The target is a DUF559 domain-containing protein from Sphingomonadaceae.

Target sequence: MRREPTEAEKRLWRYLSGAKLSGLKFRRQATIGVRIVDFFCPSKGLIVEIDGMTHDRESDVAMDGRMMAQYGYATIRVTNDDVIRNMDGVLRQIEIMAHGLQDRWPHPSPSPEGEGL

Starting binder sequence: MKISELVEIMKEVLEKINSSSPEEAAKLYVLSRDAVKKFEEDEDKYDMSDEENQEKEIKLYDLGWQIRNAYEEVLEKAKKKQ

In silico complex, binder last:
């Protein structure tokens, strides 16, 4: 069951919903193992988290490492303040990260026989 | 097609691709690519607000990632043997 989103989550979702950011499809409050993440792009394996007012940086780094090791998921963490005050920067950061990731599905490739490998 | 059927295609590909020749792996890769393309073409027809369908979507792309990695390893091994 999803919780009520924060103001920052609502604002960011307005830009992520409907594949509006570079055609990327995000899901809100996605369940990954025992964790619920703020936003997730399945085709890129990209988690986007909005960090609250206080958090444990070492625990965040460890959790992000576990997501990469276990699932191959990259994590972007943005501050609540950046979402409220610098949405353009947040969106640019997400786009750059997503475009740097390999797609998580078998892309079209040259003809199997034509690869001559 | 139901998302679950597409997921099963991906599972079968992953099961076979690690032990396949490059030629066989390429055919399996195409099957998995087509399954994901079918999901993406039909996404509007699924209720993606449904948590169960979101879980299947996540699984579909997790399998896609594993298949992509496995296929790349098959090609890498063949390339080193040339």
């Amino acid at each position: 069951m999803r919780r009520e989103p924060t103001e920052a989550e609502k604002r960011l979702w307005r830009y992520l919903s409907g594949a509006k950011l570079s055609g990327l499809k995000f899901r809100r409050q996605a369940t990954i193992g025992v964790r619920i993440v703020d936003f997730f792009c399945p085709s890129k394996g990209l988690i986007v988290e909005i960090d609250g007012m206080t958090h444990d940086r070492e625990s965040d780094v460890a959790m992000d490492g576990r997501m990469m090791a276990q699932y191959g998921y990259a994590t972007i963490r943005v501050t609540n303040d950046d979402v409220i005050r610098n949405m353009d920067g947040v969106l640019r950061q997400i786009e750059i990260m997503a475009h740097g990731l390999q797609d998580r599905w078998p892309h079209p490739s040259p003809s199997p026989e034509g690869e001559g490998l | 097609m139901k998302i679950s059927e597409l997921v099963e295609i991906m599972k079968e590909v992953l099961e076979k691709i690690n032990s396949s020749s490059p030629e066989e792996a390429a055919k399996l890769y195409v099957l998995s690519r087509d399954a994901v393309k079918k999901f993406e073409e039909d996404e509007d027809k699924y209720d993606m607000s449904d948590e169960e369908n979101q879980e299947k979507e996540i699984k579909l792309y997790d399998l896609g990632w594993q298949i992509r990695n496995a296929y790349e390893e098959v090609l890498e091994k063949a390339k080193k043997k040339q």

None of these binders was made or tested; all structures and binding effects are computed predictions.

## Candidate 1: Positions 32, 33 and 43

Grafting Ser32→Ala/Arg33→Tyr/Glu43→Val onto the starting binder, the first reference, greatly loosened its predicted grip. All three sat on the binder's second helix. Ser32 had grazed target Pro106, Arg33 had lain against Pro106, His107 and Pro108, and Glu43 had formed salt bridges with target Lys25 and Arg27. Valine cannot make such bridges, a plausible cost, but the variant had no reliable pose and the three effects could not be separated.

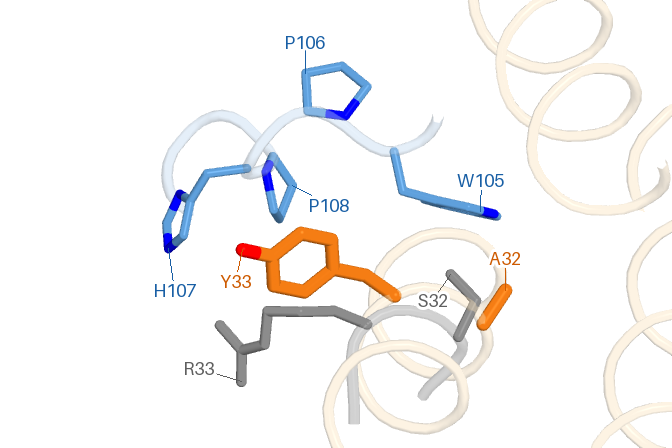
Arg33→Tyr and Ser32→Ala by target Trp105, Pro106, His107 and Pro108, with old side chains gray, new ones orange and target residues blue. Dashes in these pictures mark polar contacts in a single prediction; the description keeps to bonds found in a majority of the models.

## Candidate 2: Positions 43, 57 and 62

The binder bearing Glu43→Lys/Glu57→Lys/Asp62→Phe was predicted to engage the target far less tightly than the reference, and could not be placed with confidence. Each original residue had paired with a positive charge on the target: Glu43 with Lys25 and Arg27, Glu57 with Arg27, and Asp62 with Arg104. Asp62 had also hydrogen-bonded to target Tyr73. The lysines probably turned attraction into repulsion, while phenylalanine could replace neither of the aspartate's bonds.

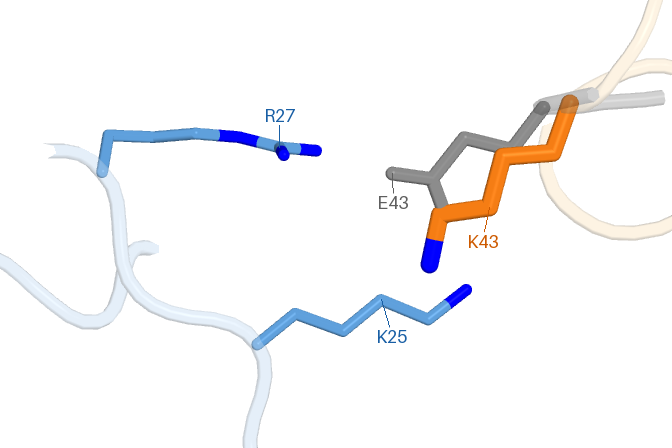
Glu43→Lys near target Lys25 and Arg27, with the variant laid onto the earlier design's pose.

## Candidate 3: Position 68

In the predictions, Arg68→His appeared to compromise binding. From the binder's third helix, the long arginine had brushed target Gln102, Asp103, Trp105 and His107. Histidine kept only a faint contact with Gln102, suggesting that reach mattered along this target loop even where each contact was light.

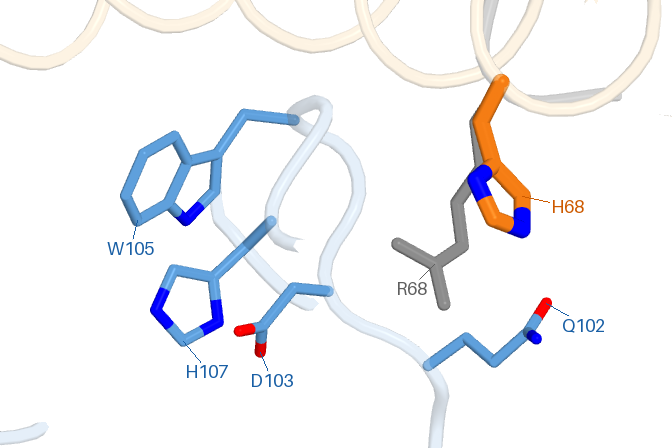
Arg68→His beside target Gln102, Asp103, Trp105 and His107.

## Candidate 4: Position 61

With Tyr61→Met, the binder's predicted affinity fell sharply. The tyrosine, on the third helix, had rested against target Pro42 and Ser43 as well as Arg104 and Trp105, linking two parts of the site. With methionine, no dependable pose emerged. A flexible chain was probably a poor substitute for a broad, rigid ring, and this single mutation marked the position as important.

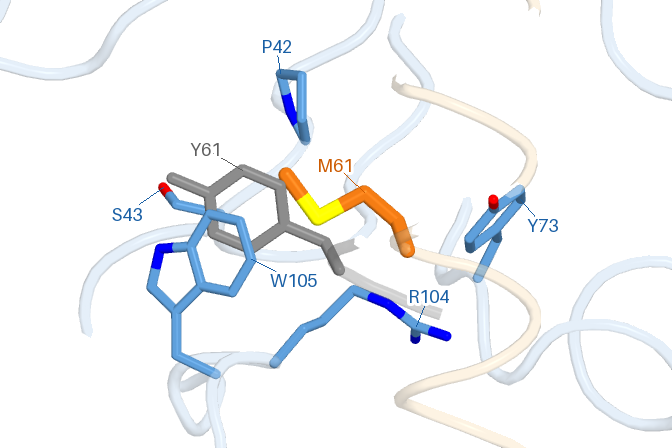
Tyr61→Met among target Pro42, Ser43, Tyr73, Arg104 and Trp105.

## Candidate 5: Positions 29, 40 and 61

Adding Tyr29→Leu/Glu40→Pro/Tyr61→His to the reference severely weakened its modelled hold and left its placement uncertain. Binder Tyr29 had leaned on target Pro106 and hydrogen-bonded to the His107 backbone, which leucine's side chain cannot do. Glu40 had only skimmed target Trp105, but proline there risked bending the second helix. Histidine offered a smaller, more polar ring at position 61. Any of these could have contributed.

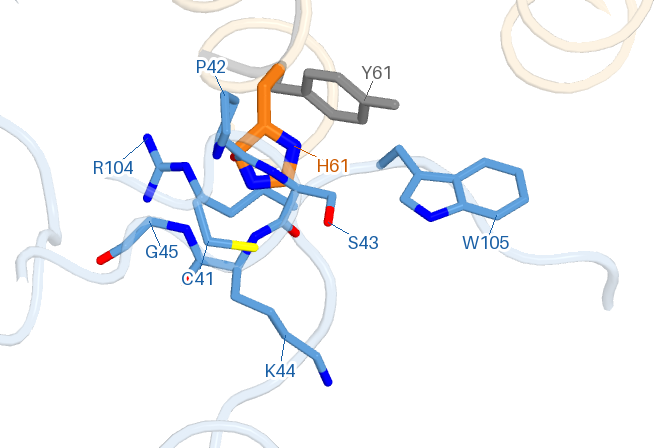
Tyr61→His near target Pro42, Ser43, Arg104 and Trp105, with the variant superimposed on the earlier design's pose.

## Candidate 6: Position 40

The binder carrying Glu40→Leu was predicted to engage the target more tightly than the reference. Where glutamate had made marginal contact with target Trp105, leucine settled against it, and binder Gln54 also gained packing with target Arg27. A nonpolar side chain likely suited the tryptophan's large ring better than a charged one. This candidate became the reference.

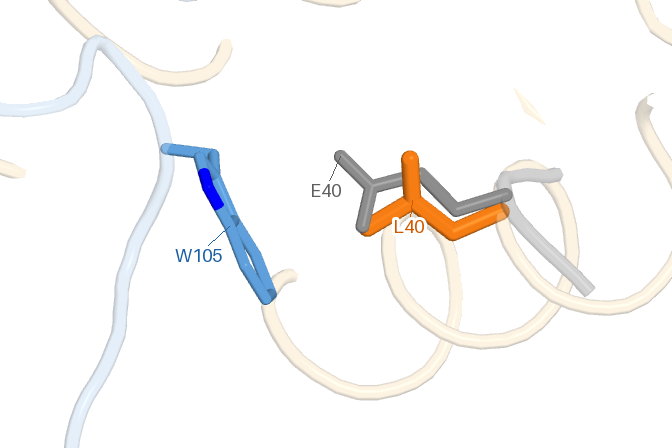
Glu40→Leu next to target Trp105.

## Candidate 7: Positions 43, 65 and 68

By computation, Glu43→Val/Trp65→Pro/Arg68→Tyr appeared to damage binding badly, and no trustworthy pose was found. Binder Trp65 had covered target Tyr71, Gly72 and Arg104, sharing a backbone hydrogen bond with the last. In this reference, Arg68 had bonded to the backbone of target Asp103 and Trp105. Proline removed a large ring and could have distorted the third helix, tyrosine lacked arginine's several hydrogen-bond donors, and valine again gave up the Glu43 salt bridges.

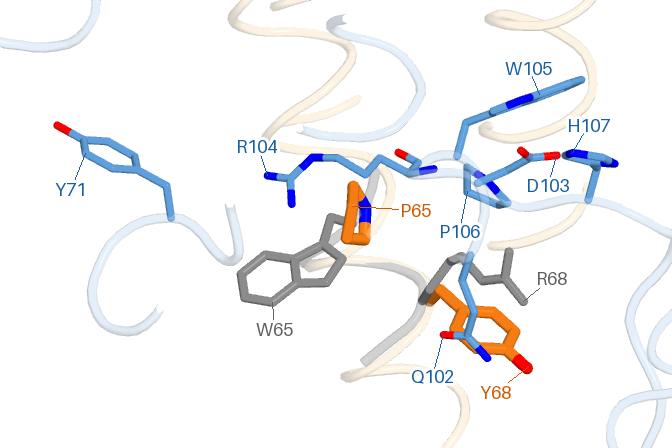
Arg68→Tyr and Trp65→Pro by target Tyr71 and the Gln102 to His107 loop, with the variant laid onto the earlier design's pose.

## Candidate 8: Position 32

When Ser32→Gly was introduced, predicted affinity rose. Serine and glycine alike made only glancing contact with target Pro106, so the contacts did not explain the gain. Removing the side chain may have let the second helix sit more comfortably against the loop, although glycine usually costs a helix some stability. The mutation joined Leu40 in the new reference.

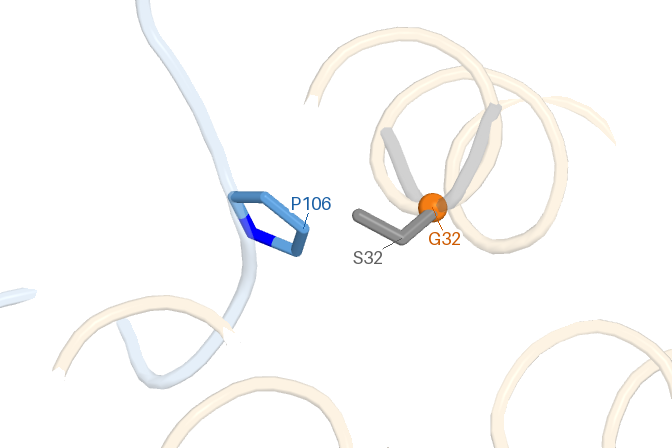
Ser32→Gly beside target Pro106.

## Candidate 9: Positions 36, 40 and 65

Grafting Val36→Gln/Leu40→Glu/Trp65→Pro onto the reference loosened its predicted grip by a wide margin. Gln36 and Glu40 still lay against target Trp105, but brought polar groups to a ring previously met by nonpolar ones. Pro65 kept the packing on target Arg104 while losing the backbone bond and the contacts with target Tyr71 and Gly72. The pose shifted: binder Ala26 and Val30 left target Pro110, and Tyr29 took over from Arg33 against target His107. No one mutation could be blamed.

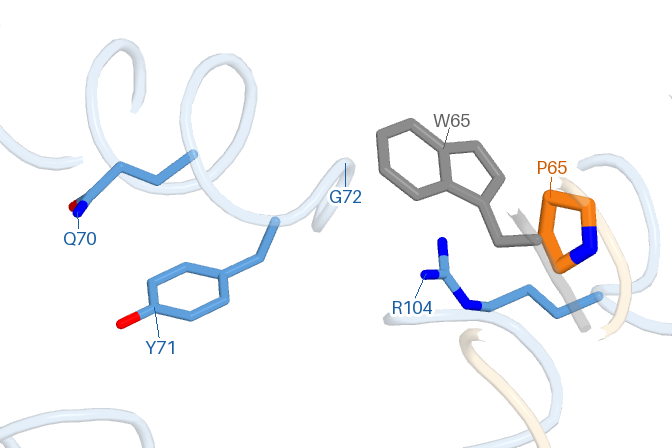
Trp65→Pro near target Gln70, Tyr71, Gly72 and Arg104.

## Candidate 10: Positions 33, 46 and 68

The binder bearing Arg33→Tyr/Tyr46→Pro/Arg68→His was expected to bind much less tightly than the reference, and its position on the target was unresolved. Arg33 had packed along target Trp105, Pro106 and His107, and Arg68 had bonded to the backbone of Trp105 and His107. Tyr46, in a binder loop, had no lasting target contact. His68 was a reasonable suspect, having lowered predicted binding alone in candidate 3, but the other two effects remained unknown.

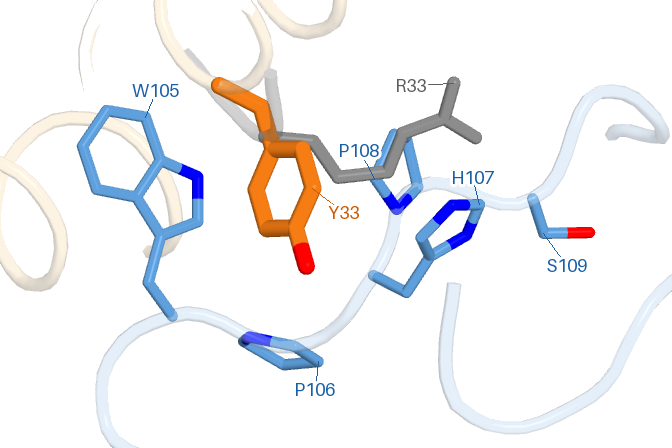
Arg33→Tyr along target Trp105 to Ser109.

## Candidate 11: Position 40

Taken alone, Leu40→Glu appeared to compromise predicted binding. The restored glutamate only brushed target Lys25 and Trp105. Binder Ala26, Tyr29 and Val30 all lost contact with target Pro110, and a new bond from Arg68 to the target Asp103 backbone evidently did not compensate. This reversal of candidate 6 supported the preference for a nonpolar residue here, so Leu40 stayed.

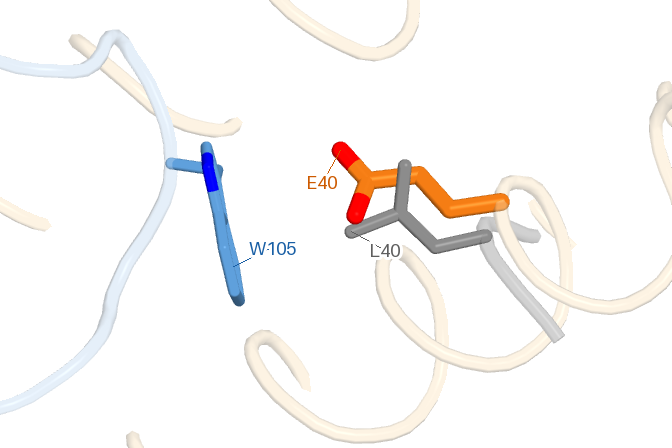
Leu40→Glu next to target Trp105.

## Candidate 12: Positions 29, 33 and 68

With Tyr29→Phe/Arg33→Glu/Arg68→Met, computed affinity dropped steeply and no convincing pose remained. All three binder positions had faced the target loop around Pro106. Phenylalanine lacks the hydroxyl with which Tyr29 presumably bonded to the His107 backbone, methionine cannot donate arginine's hydrogen bonds, and glutamate is shorter than arginine and opposite in charge. Together they probably left the loop's backbone short of partners.

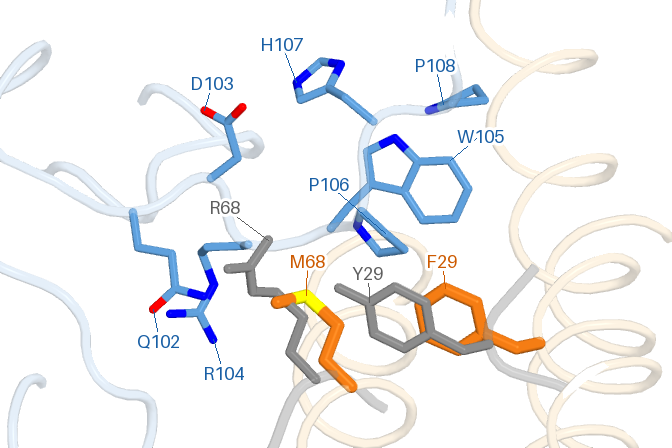
Arg68→Met and Tyr29→Phe around target Gln102 to Pro108.

## Candidate 13: Positions 10, 33 and 55

Adding Met10→Ala/Arg33→Tyr/Glu55→Gln to the reference improved its predicted grip. The pose shifted, and Ala10, on the first helix, packed against target Trp105, whereas methionine had only grazed Pro106. Tyr33 kept arginine's contacts with Trp105, Pro106 and His107 and added Pro108; aromatic rings often stack well on prolines. Gln55 hydrogen-bonded to the target Thr31 backbone, where glutamate had made no persistent contact.

Binder Tyr29 gained packing on Trp105 and Pro108, and its hydrogen bond moved from His107 to Pro106. Along with Ala26, it left target Pro110. Tyr33 had also appeared in candidates 1 and 10, so its value may have depended on the accompanying mutations, and credit belonged to the set. All three were carried into the new reference.

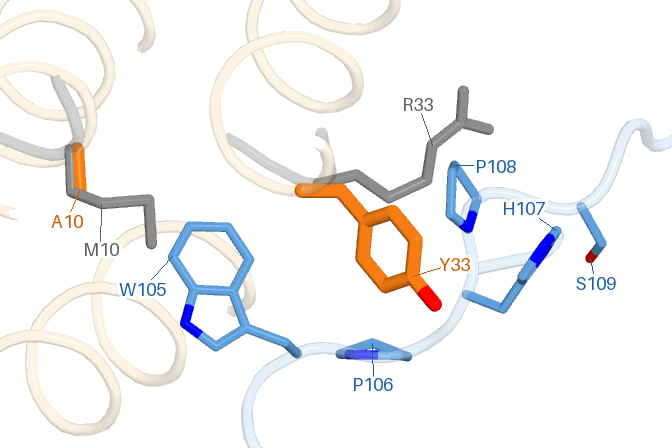
Arg33→Tyr and Met10→Ala by target Trp105 to Ser109.

## Candidate 14: Positions 46, 68 and 80

The binder carrying Tyr46→Pro/Arg68→His/Lys80→Ala engaged the target far less tightly than the reference in the model. Positions 46 and 80 had no stable target contact before or after. His68 stayed against target Pro106 and hydrogen-bonded to Gln102, but lacked arginine's bond to the Asp103 backbone. Elsewhere, binder Tyr29 left Pro106 and Glu43 lost its packing and salt bridge with target Lys25. The nearby Pro46 may have disturbed Glu43, though this was not isolated.

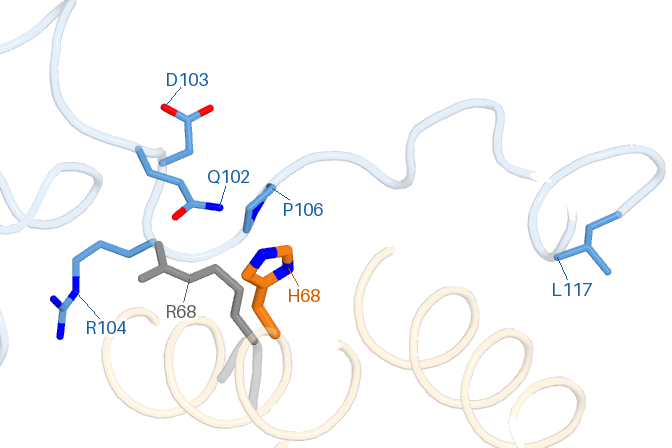
Arg68→His among target Gln102, Asp103, Arg104, Pro106 and Leu117.

## Candidate 15: Position 49

In the predictions, Ser49→Asp appeared to weaken binding. The serine, in the binder loop before the third helix, had no regular partner on the target. Aspartate gained a salt bridge and a backbone hydrogen bond with target Arg2, so the contacts did not account for the decline. A bridge to a possibly mobile chain end may simply have been worth little.

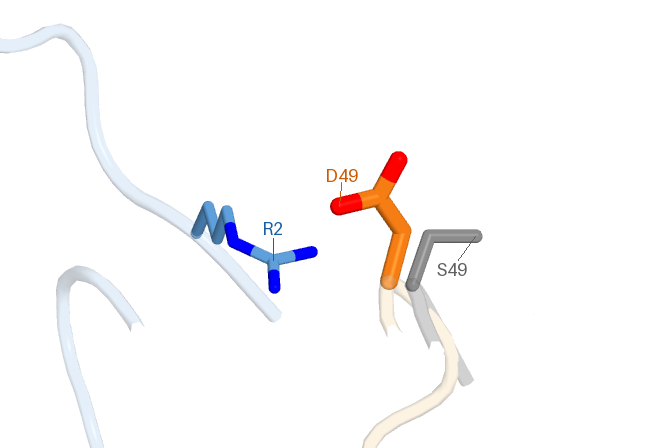
Ser49→Asp beside target Arg2.

## Candidate 16: Positions 36, 54 and 65

When Val36→Gln/Gln54→Ile/Trp65→Pro was introduced, predicted affinity fell. Gln36 remained against target Trp105, Ile54 packed on target Arg27 where glutamine had only skimmed it, and binder Asp62 gained packing with target Tyr73. However, Pro65 again lost target Tyr71, Gly72 and the Arg104 backbone bond. Binder Arg68 also lost its hold on target Gln102 and Asp103, and Tyr29 its packing on Pro106. These losses along the loop probably outweighed the gains.

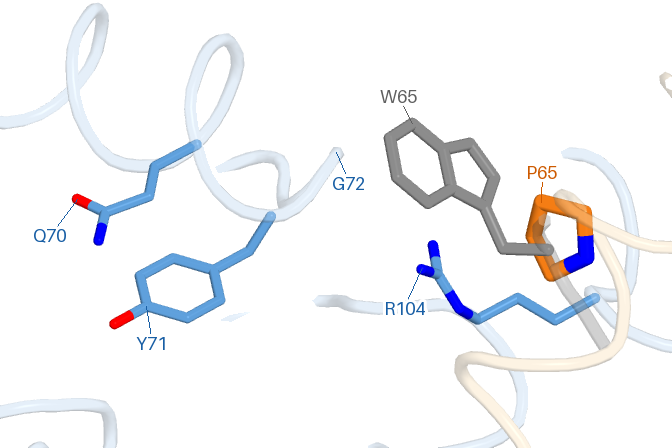
Trp65→Pro by target Gln70, Tyr71, Gly72 and Arg104.

## Candidate 17: Position 68

Grafting Arg68→His alone onto the reference greatly loosened its predicted grip. Histidine kept target Pro106 but lost the Gln102 packing and the Asp103 backbone bond. Binder Leu60 and Tyr61 lost their backbone bonds to target Trp105 and Arg104, respectively, and Leu60 replaced Tyr61 against Trp105. Arginine thus seemed to help hold the whole loop along the third helix. This mutation alone could also have explained much of the decline in candidate 14.

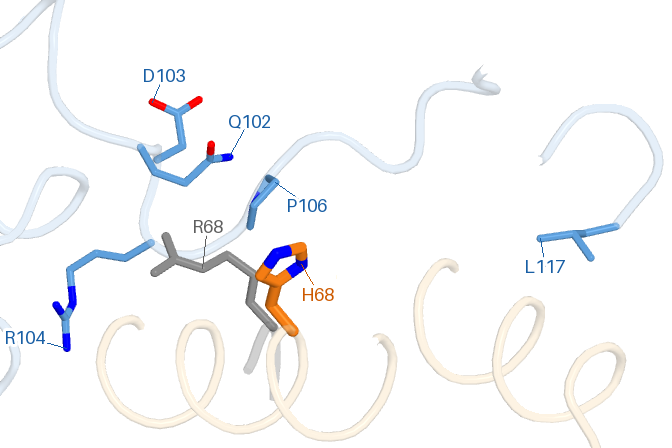
Arg68→His near target Gln102, Asp103, Arg104, Pro106 and Leu117.

## What the predictions favored

The best design was candidate 13, which carried Met10→Ala/Ser32→Gly/Arg33→Tyr/Glu40→Leu/Glu55→Gln. It had a confidently modelled interface and was predicted to bind far better than the starting design.

Final binder sequence: MKISELVEIAKEVLEKINSSSPEEAAKLYVLGYDAVKKFLEDEDKYDMSDEENQQKEIKLYDLGWQIRNAYEEVLEKAKKKQ

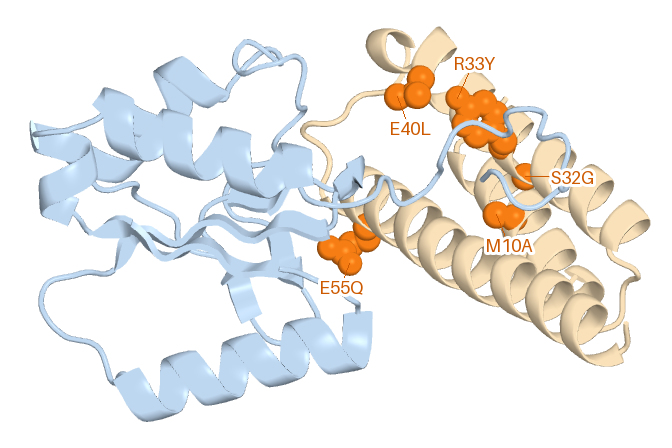
The whole final complex, with the target pale blue, the binder pale orange and side chains that differ from the start as orange spheres.

The predictions favored a binder that enclosed the target loop from Arg104 to Pro108 with aromatic and nonpolar side chains. Binder Ala10, Tyr29, Tyr33, Val36, Tyr61 and Ile67 surrounded target Trp105, while Tyr29, Val30 and Tyr33 met Pro108. Leucine was preferred to glutamate at position 40, although it was not among the final pose's main contacts, and glycine to serine at 32, for unclear reasons.

On the third helix, the clearest preferences were the broad ring of Tyr61, spanning target Pro42 and Trp105, and the long, hydrogen-bonding Arg68, reaching the Asp103 backbone. Other apparent needs rested only on contacts and combined mutations: a large ring at 65 against target Tyr71 and Gly72, glutamates at 43 and 57 for the target's Lys25 and Arg27 patch, aspartate at 62 for Arg104, and glutamine at 55 for the Thr31 backbone.

The predictions argued against histidine at 68, methionine at 61, glutamate at 40 and aspartate at 49, despite its added salt bridge. Less directly, they discouraged placing proline in the contacting helices and removing or reversing the binder's negative charges opposite the target's basic residues.